# Fitting a minibinder to acyl carrier protein phosphodiesterase

The surface in play is a stretch of helices and two loops on acyl carrier protein phosphodiesterase from Flavobacteriales. One loop presents an arginine beside a leucine, with a tyrosine just beyond, and the other offers a lysine and a second tyrosine. A 66-residue minibinder lies across this mixture of greasy and charged groups. Every structure here, and every gain, loss or lack of effect, is a computational estimate rather than a measurement.

Target sequence: MNYLAHSYLAFTDEQIVGQFLEDVIPNRDRFSFPEKIQQGITLHREIDTFTDAHPEISEAKKIFSPLVRLYAGAFVDVSMDYFLANSLADEVLKNHAERVYRVLRKYQEMLPEKLIRMVDGMEKDNWLYNYKEDWGIKYSMQNVLNKAKYLEKDLPVFELFLANKPQLQKHFDRFFPDLFEYAQKVNSEF

Starting binder: SFFKDDEDLRRQIRVDFDILLKKHPDVTKEIIEDVANELRHLPGLEPYSKILEEEEQKFKREVLGL

A model of the two together, with the target as the first chain:
């Protein structure tokens, strides 16, 4: 899953922080954080493990793999944030984005500089809100292409997404309720 | 998974390395290792790190004589 889904599947402010930390810290450093932040790191890992094993995610990957091969999971992750953003009422999404930015700023002294720079860009360009827009997903998919070491930068991944949007929506609709239930179960066991 | 079995995954990894050689016919050991490291960190591929390492070593032997 990507930034919107990970922040949405956090049940406390500290868990939001832990969700974002997982991508930028070495595994050995996870225990140096307060317990509720460590819960966010655990949620992030459990979400990714559950997602990567889910049959609907495997089917969604087959839409992208002819074009992007082993990178398919990265484009599915971005696609799922588009559908999550569009599944929320506009005010709910807006308030969630603003809360995430506020929480990450509140805990900024605990964050690696790389994450602080990401938060600067994310807040400035309102990434979490703009995932609902076709142009927002186009931009995010181009960023994945630009970071890939051996993929061409001009692969038509956004056009592939648009052509398959109804089918990808069905995969999200069948997948996300299972993921949400799983994340609630993990949280209840803390 | 979007691949059928371990042999299908090996075939897809081989395709990725063949594309690398086509783009960079003067490919080095360091480039091969760097691409393999990127692949093992992609979503859903971490459990297959041993298969990735095996295919990486095969590619080094075939292309570089290592």
């Amino acid at each position: 899953m990507n930034y919107l889904a990970h922040s949405y599947l956090a049940f406390t402010d500290e868990q939001i922080v832990g969700q974002f930390l997982e991508d930028v810290i070495p595994n050995r450093d996870r225990f140096s954080f307060p317990e509720k932040i460590q819960q966010g790191i655990t949620l992030h890992r459990e979400i990714d493990t559950f997602t990567d094993a889910h049959p609907e995610i495997s089917e969604a990957k087959k839409i992208f793999s002819p074009l992007v091969r082993l990178y398919a999971g990265a484009f599915v992750d971005v696609s799922m944030d588009y559908f999550l953003a569009n599944s929320l009422a506009d005010e709910v999404l807006k308030n969630h984005a603003e809360r995430v930015y506020r929480v990450l700023r509140k805990y900024q002294e605990m964050l690696p500089e790389k994450l602080i720079r990401m938060v600067d860009g994310m807040e400035k360009d309102n990434w979490l809100y703009n995932y609902k827009e076709d142009w927002g997903i186009k931009y995010s998919m181009q960023n994945v292409l630009n970071k890939a070491k051996y993929l061409e930068k001009d692969l038509p991944v956004f056009e592939l997404f648009l052509a398959n949007k109804p089918q990808l929506q069905k995969h999200f609709d069948r997948f996300f309720p299972d993921l949400f239930e799983y994340a609630q179960k993990v949280n209840s066991e803390f | 998974s979007f691949f059928k079995d371990d042999e299908d995954l090996r075939r897809q990894i081989r395709v990725d390395f063949d594309i690398l050689l086509k783009k960079h016919p003067d490919v080095t050991k360091e480039i091969i290792e760097d691409v393999a490291n990127e692949l093992r960190h992609l979503p859903g591929l971490e459990p297959y790190s041993k298969i990735l390492e095996e295919e990486e070593q095969k590619f080094k032997r075939e292309v570089l004589g290592l």

The binder's N-terminus rests near target S58 to L70, its first helix meets R69 and L70, and its second helix reaches Y71, K149 and Y150. The loop that follows lies against L70, Y71, G73, A74 and D52. Each design makes replacements in the working design, the best so far, and is compared with it.

## Q12R

Binder Q12, in the first helix, packs against target L70. Replacing it with arginine is favored by the calculation, and R12 joins the working design.

The arginine only grazes target S65 and L70, so its contacts offer no clear explanation for the gain.

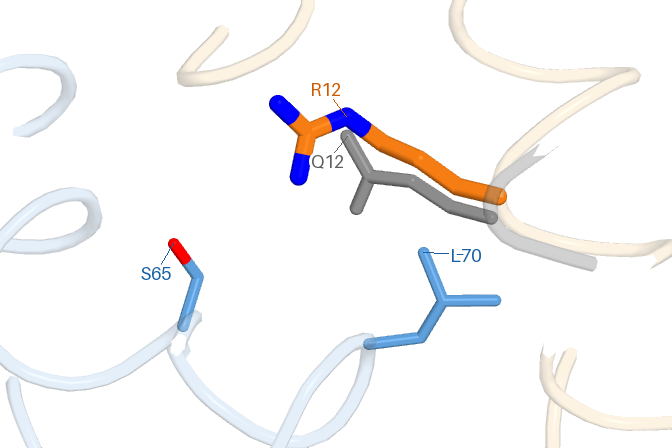
Q12R beside target S65 and L70, with the old side chain in gray, the new one in orange and target residues in blue. Each close-up shows one of several predicted models, with close polar atoms joined by dashes; the text counts only contacts that most of the models share.

## F2L/E38A/L42Q

Binder F2 lies against target K61, K62, S65 and L70. E38, in the second helix, hydrogen-bonds to target Y71 and the K149 backbone while touching A148 and Y150. Loop residue L42 covers target L70 and Y71. Changing all three brings a large predicted loss, and the design is dropped.

The binder adopts another pose, in which none of the new residues keeps a steady contact. An aromatic ring, a hydrogen-bonding carboxylate and a hydrophobic side chain disappear together, so the blame cannot be divided.

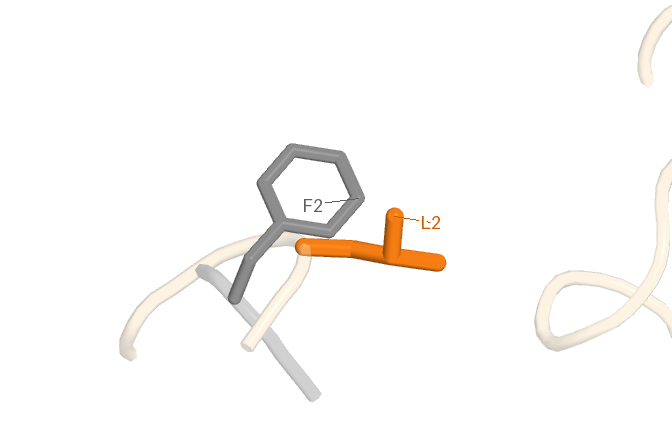
F2L, with the earlier binder overlaid on the new pose and no target residue near enough to draw.

## L42M/P43A

In the loop after the second helix, binder L42 sits on target L70 and Y71, and P43 on G73, A74 and D77. This pair of replacements is strongly disfavored and is not kept.

The calculation finds no reliable placement for the binder. Methionine is more flexible than leucine, and alanine frees a backbone that proline restrains, so the loop may lose the shape that fits this surface.

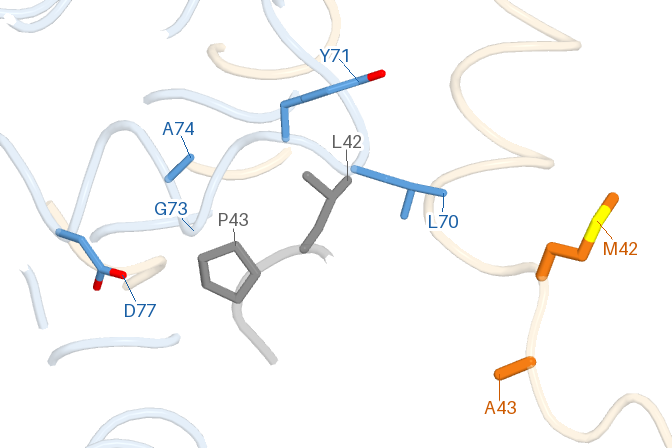
L42M/P43A overlaid on the earlier pose, with target L70, Y71, G73, A74 and D77.

## D16E/L39F

Binder D16, in the first helix, forms a salt bridge with target R69 and touches L70. L39, in the second helix, also touches L70. Together the replacements are predicted to strengthen binding, and both enter the working design.

E16 keeps the salt bridge and now packs along R69 as well as L70. F39 spans L70 and Y71, while binder F2 picks up target A72. Both larger side chains plausibly cover more surface while preserving their chemistry, though neither is tested alone.

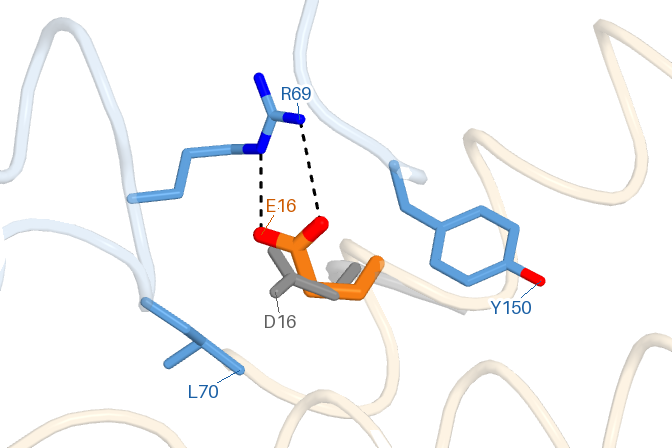
D16E with target R69, L70 and Y150.

## F2I/I19T

Binder F2 now contacts target K61, K62, S65, L70 and A72, and I19, in the first helix, leans on R69. The combination is predicted to be very harmful, so the working design stands.

In the altered pose, I2 has no stable partner and T19 hydrogen-bonds to target D52. Losing the broad ring at position 2, or the nonpolar support for R69, could be what unseats the binder.

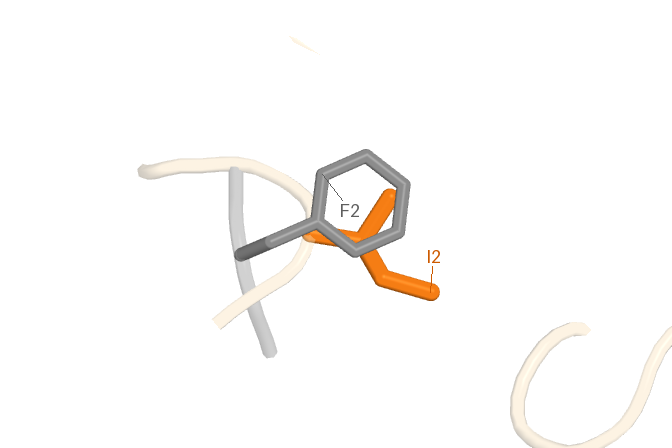
F2I, with the earlier binder overlaid on the new pose and no target residue within drawing range.

## E16D/E38N

Binder E16 pairs with target R69 and touches L70, while E38 hydrogen-bonds to Y71 and the K149 backbone and packs against Y150. Shortening both gives a large predicted loss, and both glutamates stay.

No dependable pose emerges. Aspartate at 16 supported a bound pose earlier, which casts more suspicion on E38N. Asparagine is shorter and uncharged, and may be unable to link Y71 with the K149 loop.

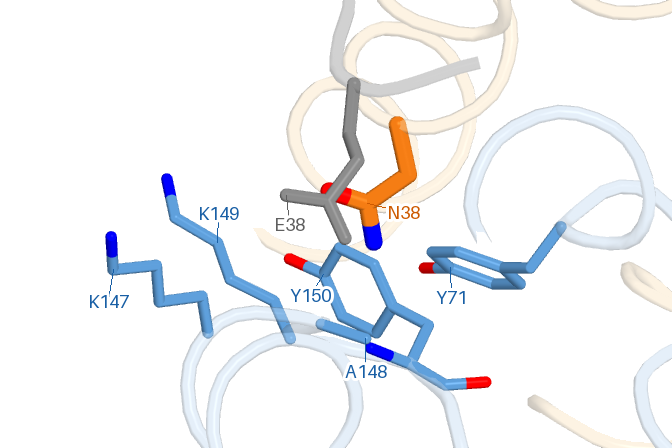
E38N overlaid on the earlier pose, with target Y71, K147, A148, K149 and Y150.

## R12H/I19Y/I31M

Binder R12 brushes target S65 and L70, I19 packs on R69, and I31, in the second helix, just reaches Y150. The calculation strongly disfavors the three replacements, and they are discarded.

H12 touches L70, Y19 still meets R69, and M31 remains marginal. Binder F2 gives up target L70 and A72 and takes over the S58 hydrogen bond from S1, while F3 moves onto L70. These modest changes do not account for so large a loss.

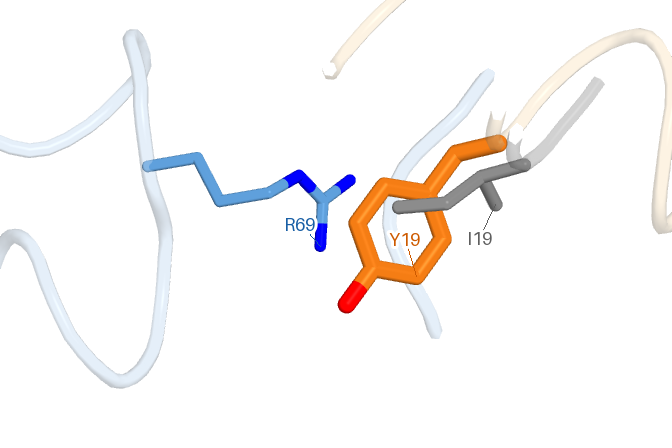
I19Y with target R69.

## S1K/E16I/L45Y

The backbone of binder S1 hydrogen-bonds to target S58, E16 makes the R69 salt bridge, and loop residue L45 rests on L70. This set is predicted to weaken binding sharply and goes no further.

The binder has no well-defined position. Isoleucine cannot pair with arginine, tyrosine may crowd L70, and lysine adds positive charge near target K61 and K62. Any of these could contribute.

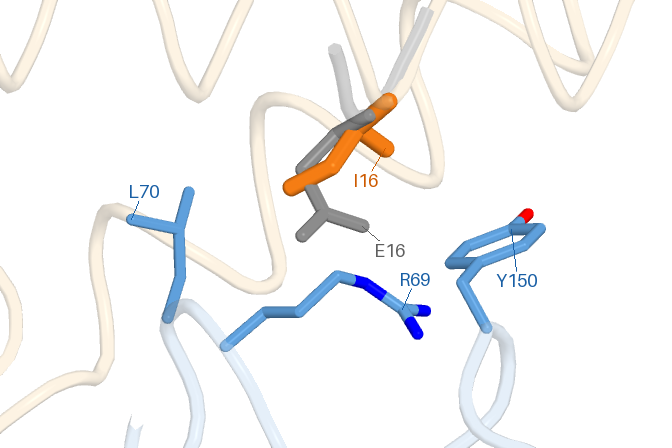
E16I overlaid on the earlier pose, with target R69, L70 and Y150.

## V35L

Binder V35, in the second helix, packs against target Y150. Leucine is predicted to be harmless but no real improvement, so valine remains.

L35 meets the same ring. Binder E38 trades its packing on Y150 for a hydrogen bond to that residue's backbone and a contact with A148, and P43 reaches D77. Either aliphatic side chain seems adequate here.

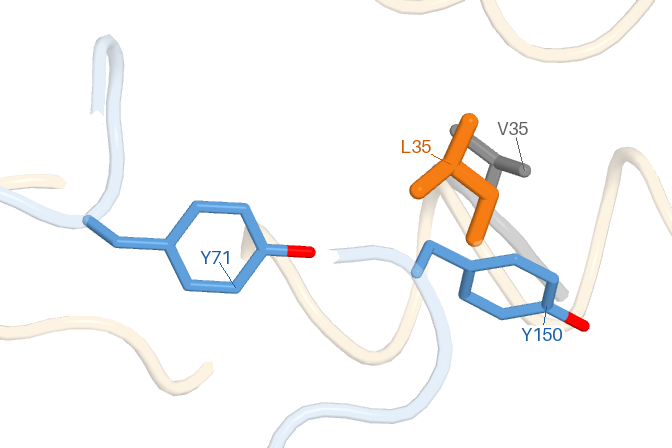
V35L with target Y71 and Y150.

## S1R

Binder S1 holds target S58 through a backbone hydrogen bond. Arginine at this position produces a large predicted loss and is rejected.

The pose shifts, R1 finds no lasting contact, and neighboring F2 loses target K62, S65 and A72. A long, positive side chain may sit poorly near target K61 and K62, which would also fit the design containing S1K.

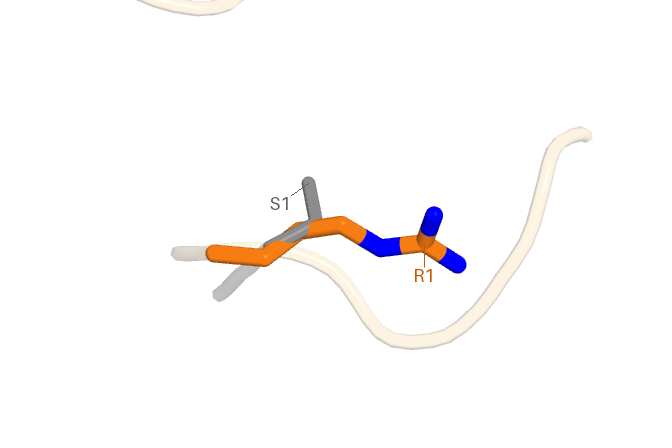
S1R, with the earlier binder overlaid on the new pose and no target residue close enough to show.

## F39Y/P43L

Binder F39 covers target L70 and Y71, and P43 lies against G73 and A74. The pair is heavily disfavored by the calculation, leaving the working design unchanged.

No trustworthy pose is found. The added hydroxyl may be awkward in a nonpolar contact, or the loop may need proline's rigidity. Both designs that remove P43 lose their placement, but each also carries another replacement.

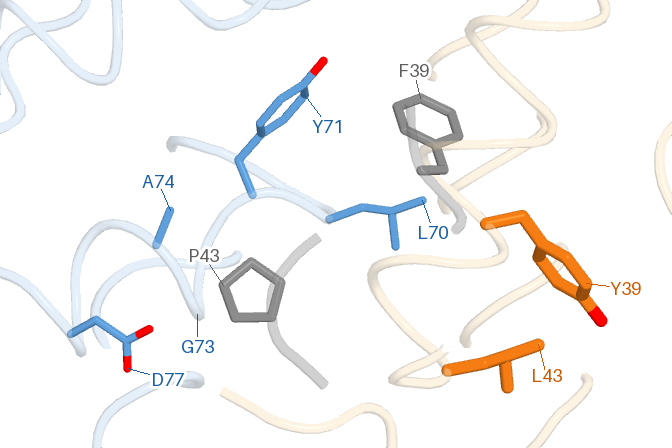
F39Y/P43L overlaid on the earlier pose, with target L70, Y71, G73, A74 and D77.

## Q57R

Binder Q57 sits in the third helix and has no steady contact with the target. Arginine here is predicted to be very harmful, and glutamine is retained.

R57 makes no steady contact either, yet the binder docks differently. The contacts leave this result unexplained.

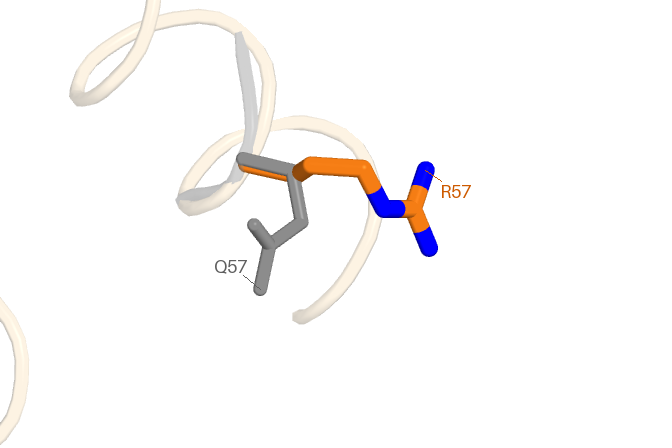
Q57R, with the earlier binder overlaid on the new pose and no target residue near enough to draw.

## L42S

Binder L42 packs against both target L70 and Y71. Serine is predicted to weaken binding greatly, so leucine stays.

The pose changes and S42 has no consistent partner. This single replacement shows that the position matters in its own right, probably because a small polar group cannot cover these two hydrophobic side chains. The losses with glutamine and methionine, though mixed with other changes, suggest that leucine's shape counts too.

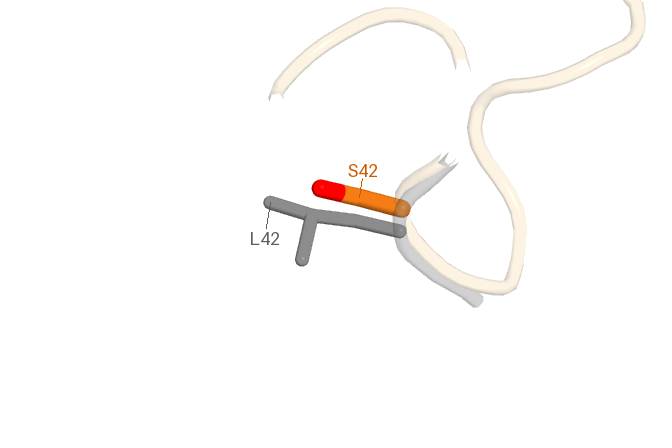
L42S, with the earlier binder overlaid on the new pose and no target residue within drawing range.

## K22E/V35F/F39L

Binder K22, in the first helix, has no steady target contact. V35 touches target Y150, and F39 touches L70 and Y71. The result is a predicted gain, and all three replacements pass into the working design.

F35 packs on Y150, the restored L39 on Y71, and E22 stays clear of the target. Binder F2 leaves target L70 and A72 and takes over the S58 hydrogen bond from S1, while F3 and R12 pack on L70. Moving the aromatic bulk from 39 to 35 may suit Y150, and E22 may help through overall charge, but their shares cannot be separated.

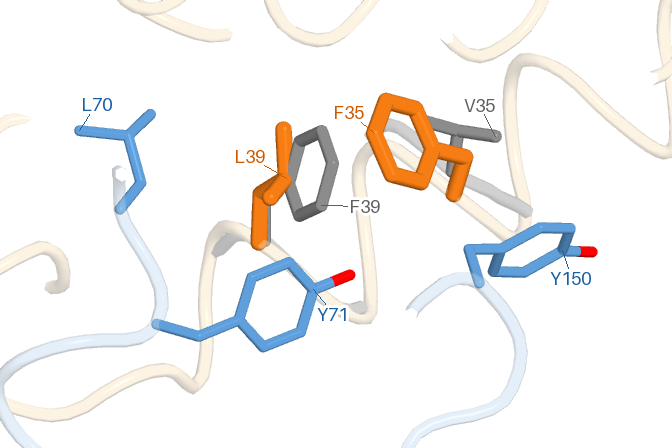
V35F/F39L with target L70, Y71 and Y150.

## E16S/D34N/F35L

Binder E16 bridges to target R69 and hydrogen-bonds to the L70 backbone. D34, in the second helix, pairs with K149 and hydrogen-bonds to Y150, where F35 also packs. These replacements cause a large predicted loss and are set aside.

S16 scarcely reaches L70, and N34 and L35 keep only packing on Y150. Binder F2, R12 and E38 also lose contacts. Since leucine at 35 was tolerated earlier, losing the salt bridges is the likelier cause.

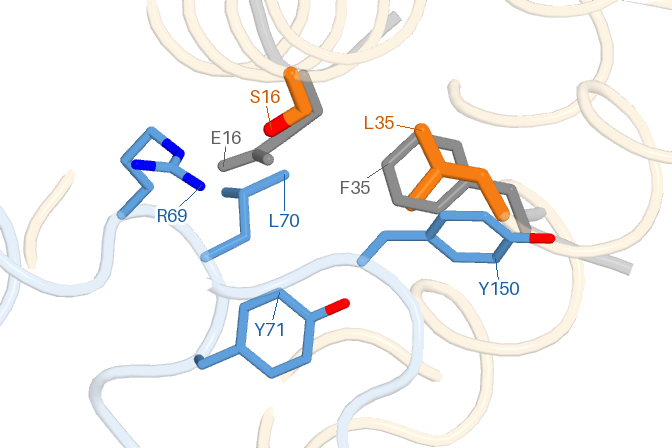
E16S/F35L with target R69, L70, Y71 and Y150.

## G44A/L45K

The backbone of binder G44 hydrogen-bonds to target D52, and L45 lies against L70. The calculation strongly disfavors this pair, and neither is adopted.

Both new residues merely skim D52, with no salt bridge from the lysine, and binder P43 lifts off G73 and A74. Alanine may hinder a turn that glycine allows, while lysine removes hydrophobic cover from L70.

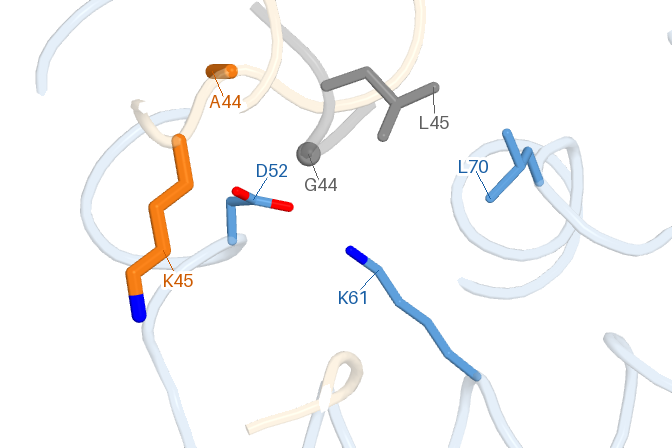
G44A/L45K with target D52, K61 and L70.

## What this target wants from a binder

The best design carries Q12R/D16E/K22E/V35F, with position 39 back at leucine. It has a confidently modelled interface and is strongly favored over the start.

Final binder: SFFKDDEDLRRRIRVEFDILLEKHPDVTKEIIEDFANELRHLPGLEPYSKILEEEEQKFKREVLGL

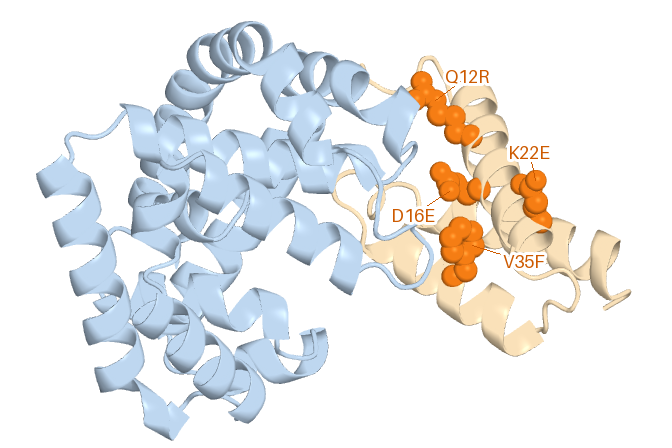
The final complex, with the target in pale blue, the binder in pale orange and side chains that differ from the start as orange spheres.

The predictions favor hydrophobic cover for target L70 and Y71, supplied by binder F3, L39, L42 and L45, with R12 alongside. The evidence is most direct for leucine at 42. Target Y150 takes nonpolar partners at binder positions 20 and 35, with phenylalanine at 35 in the best design.

Around this core, the favored designs keep acidic side chains: binder E16 for target R69, D34 for K149, and E38 for Y71 and the K149–Y150 backbone. Binder I19 supports target R69, and K23 pairs with target E152. At the edges, the predictions favor a small residue at binder position 1, an aromatic ring at 2, and the P43–G44 turn against target G73, A74, D77 and D52.

They argue against positive side chains at binder position 1, small polar ones at 42, neutralizing the interface acids and remodelling that turn, although much of this evidence comes from combined replacements. Q57R adds a caution: even a position away from the interface can change the predicted pose.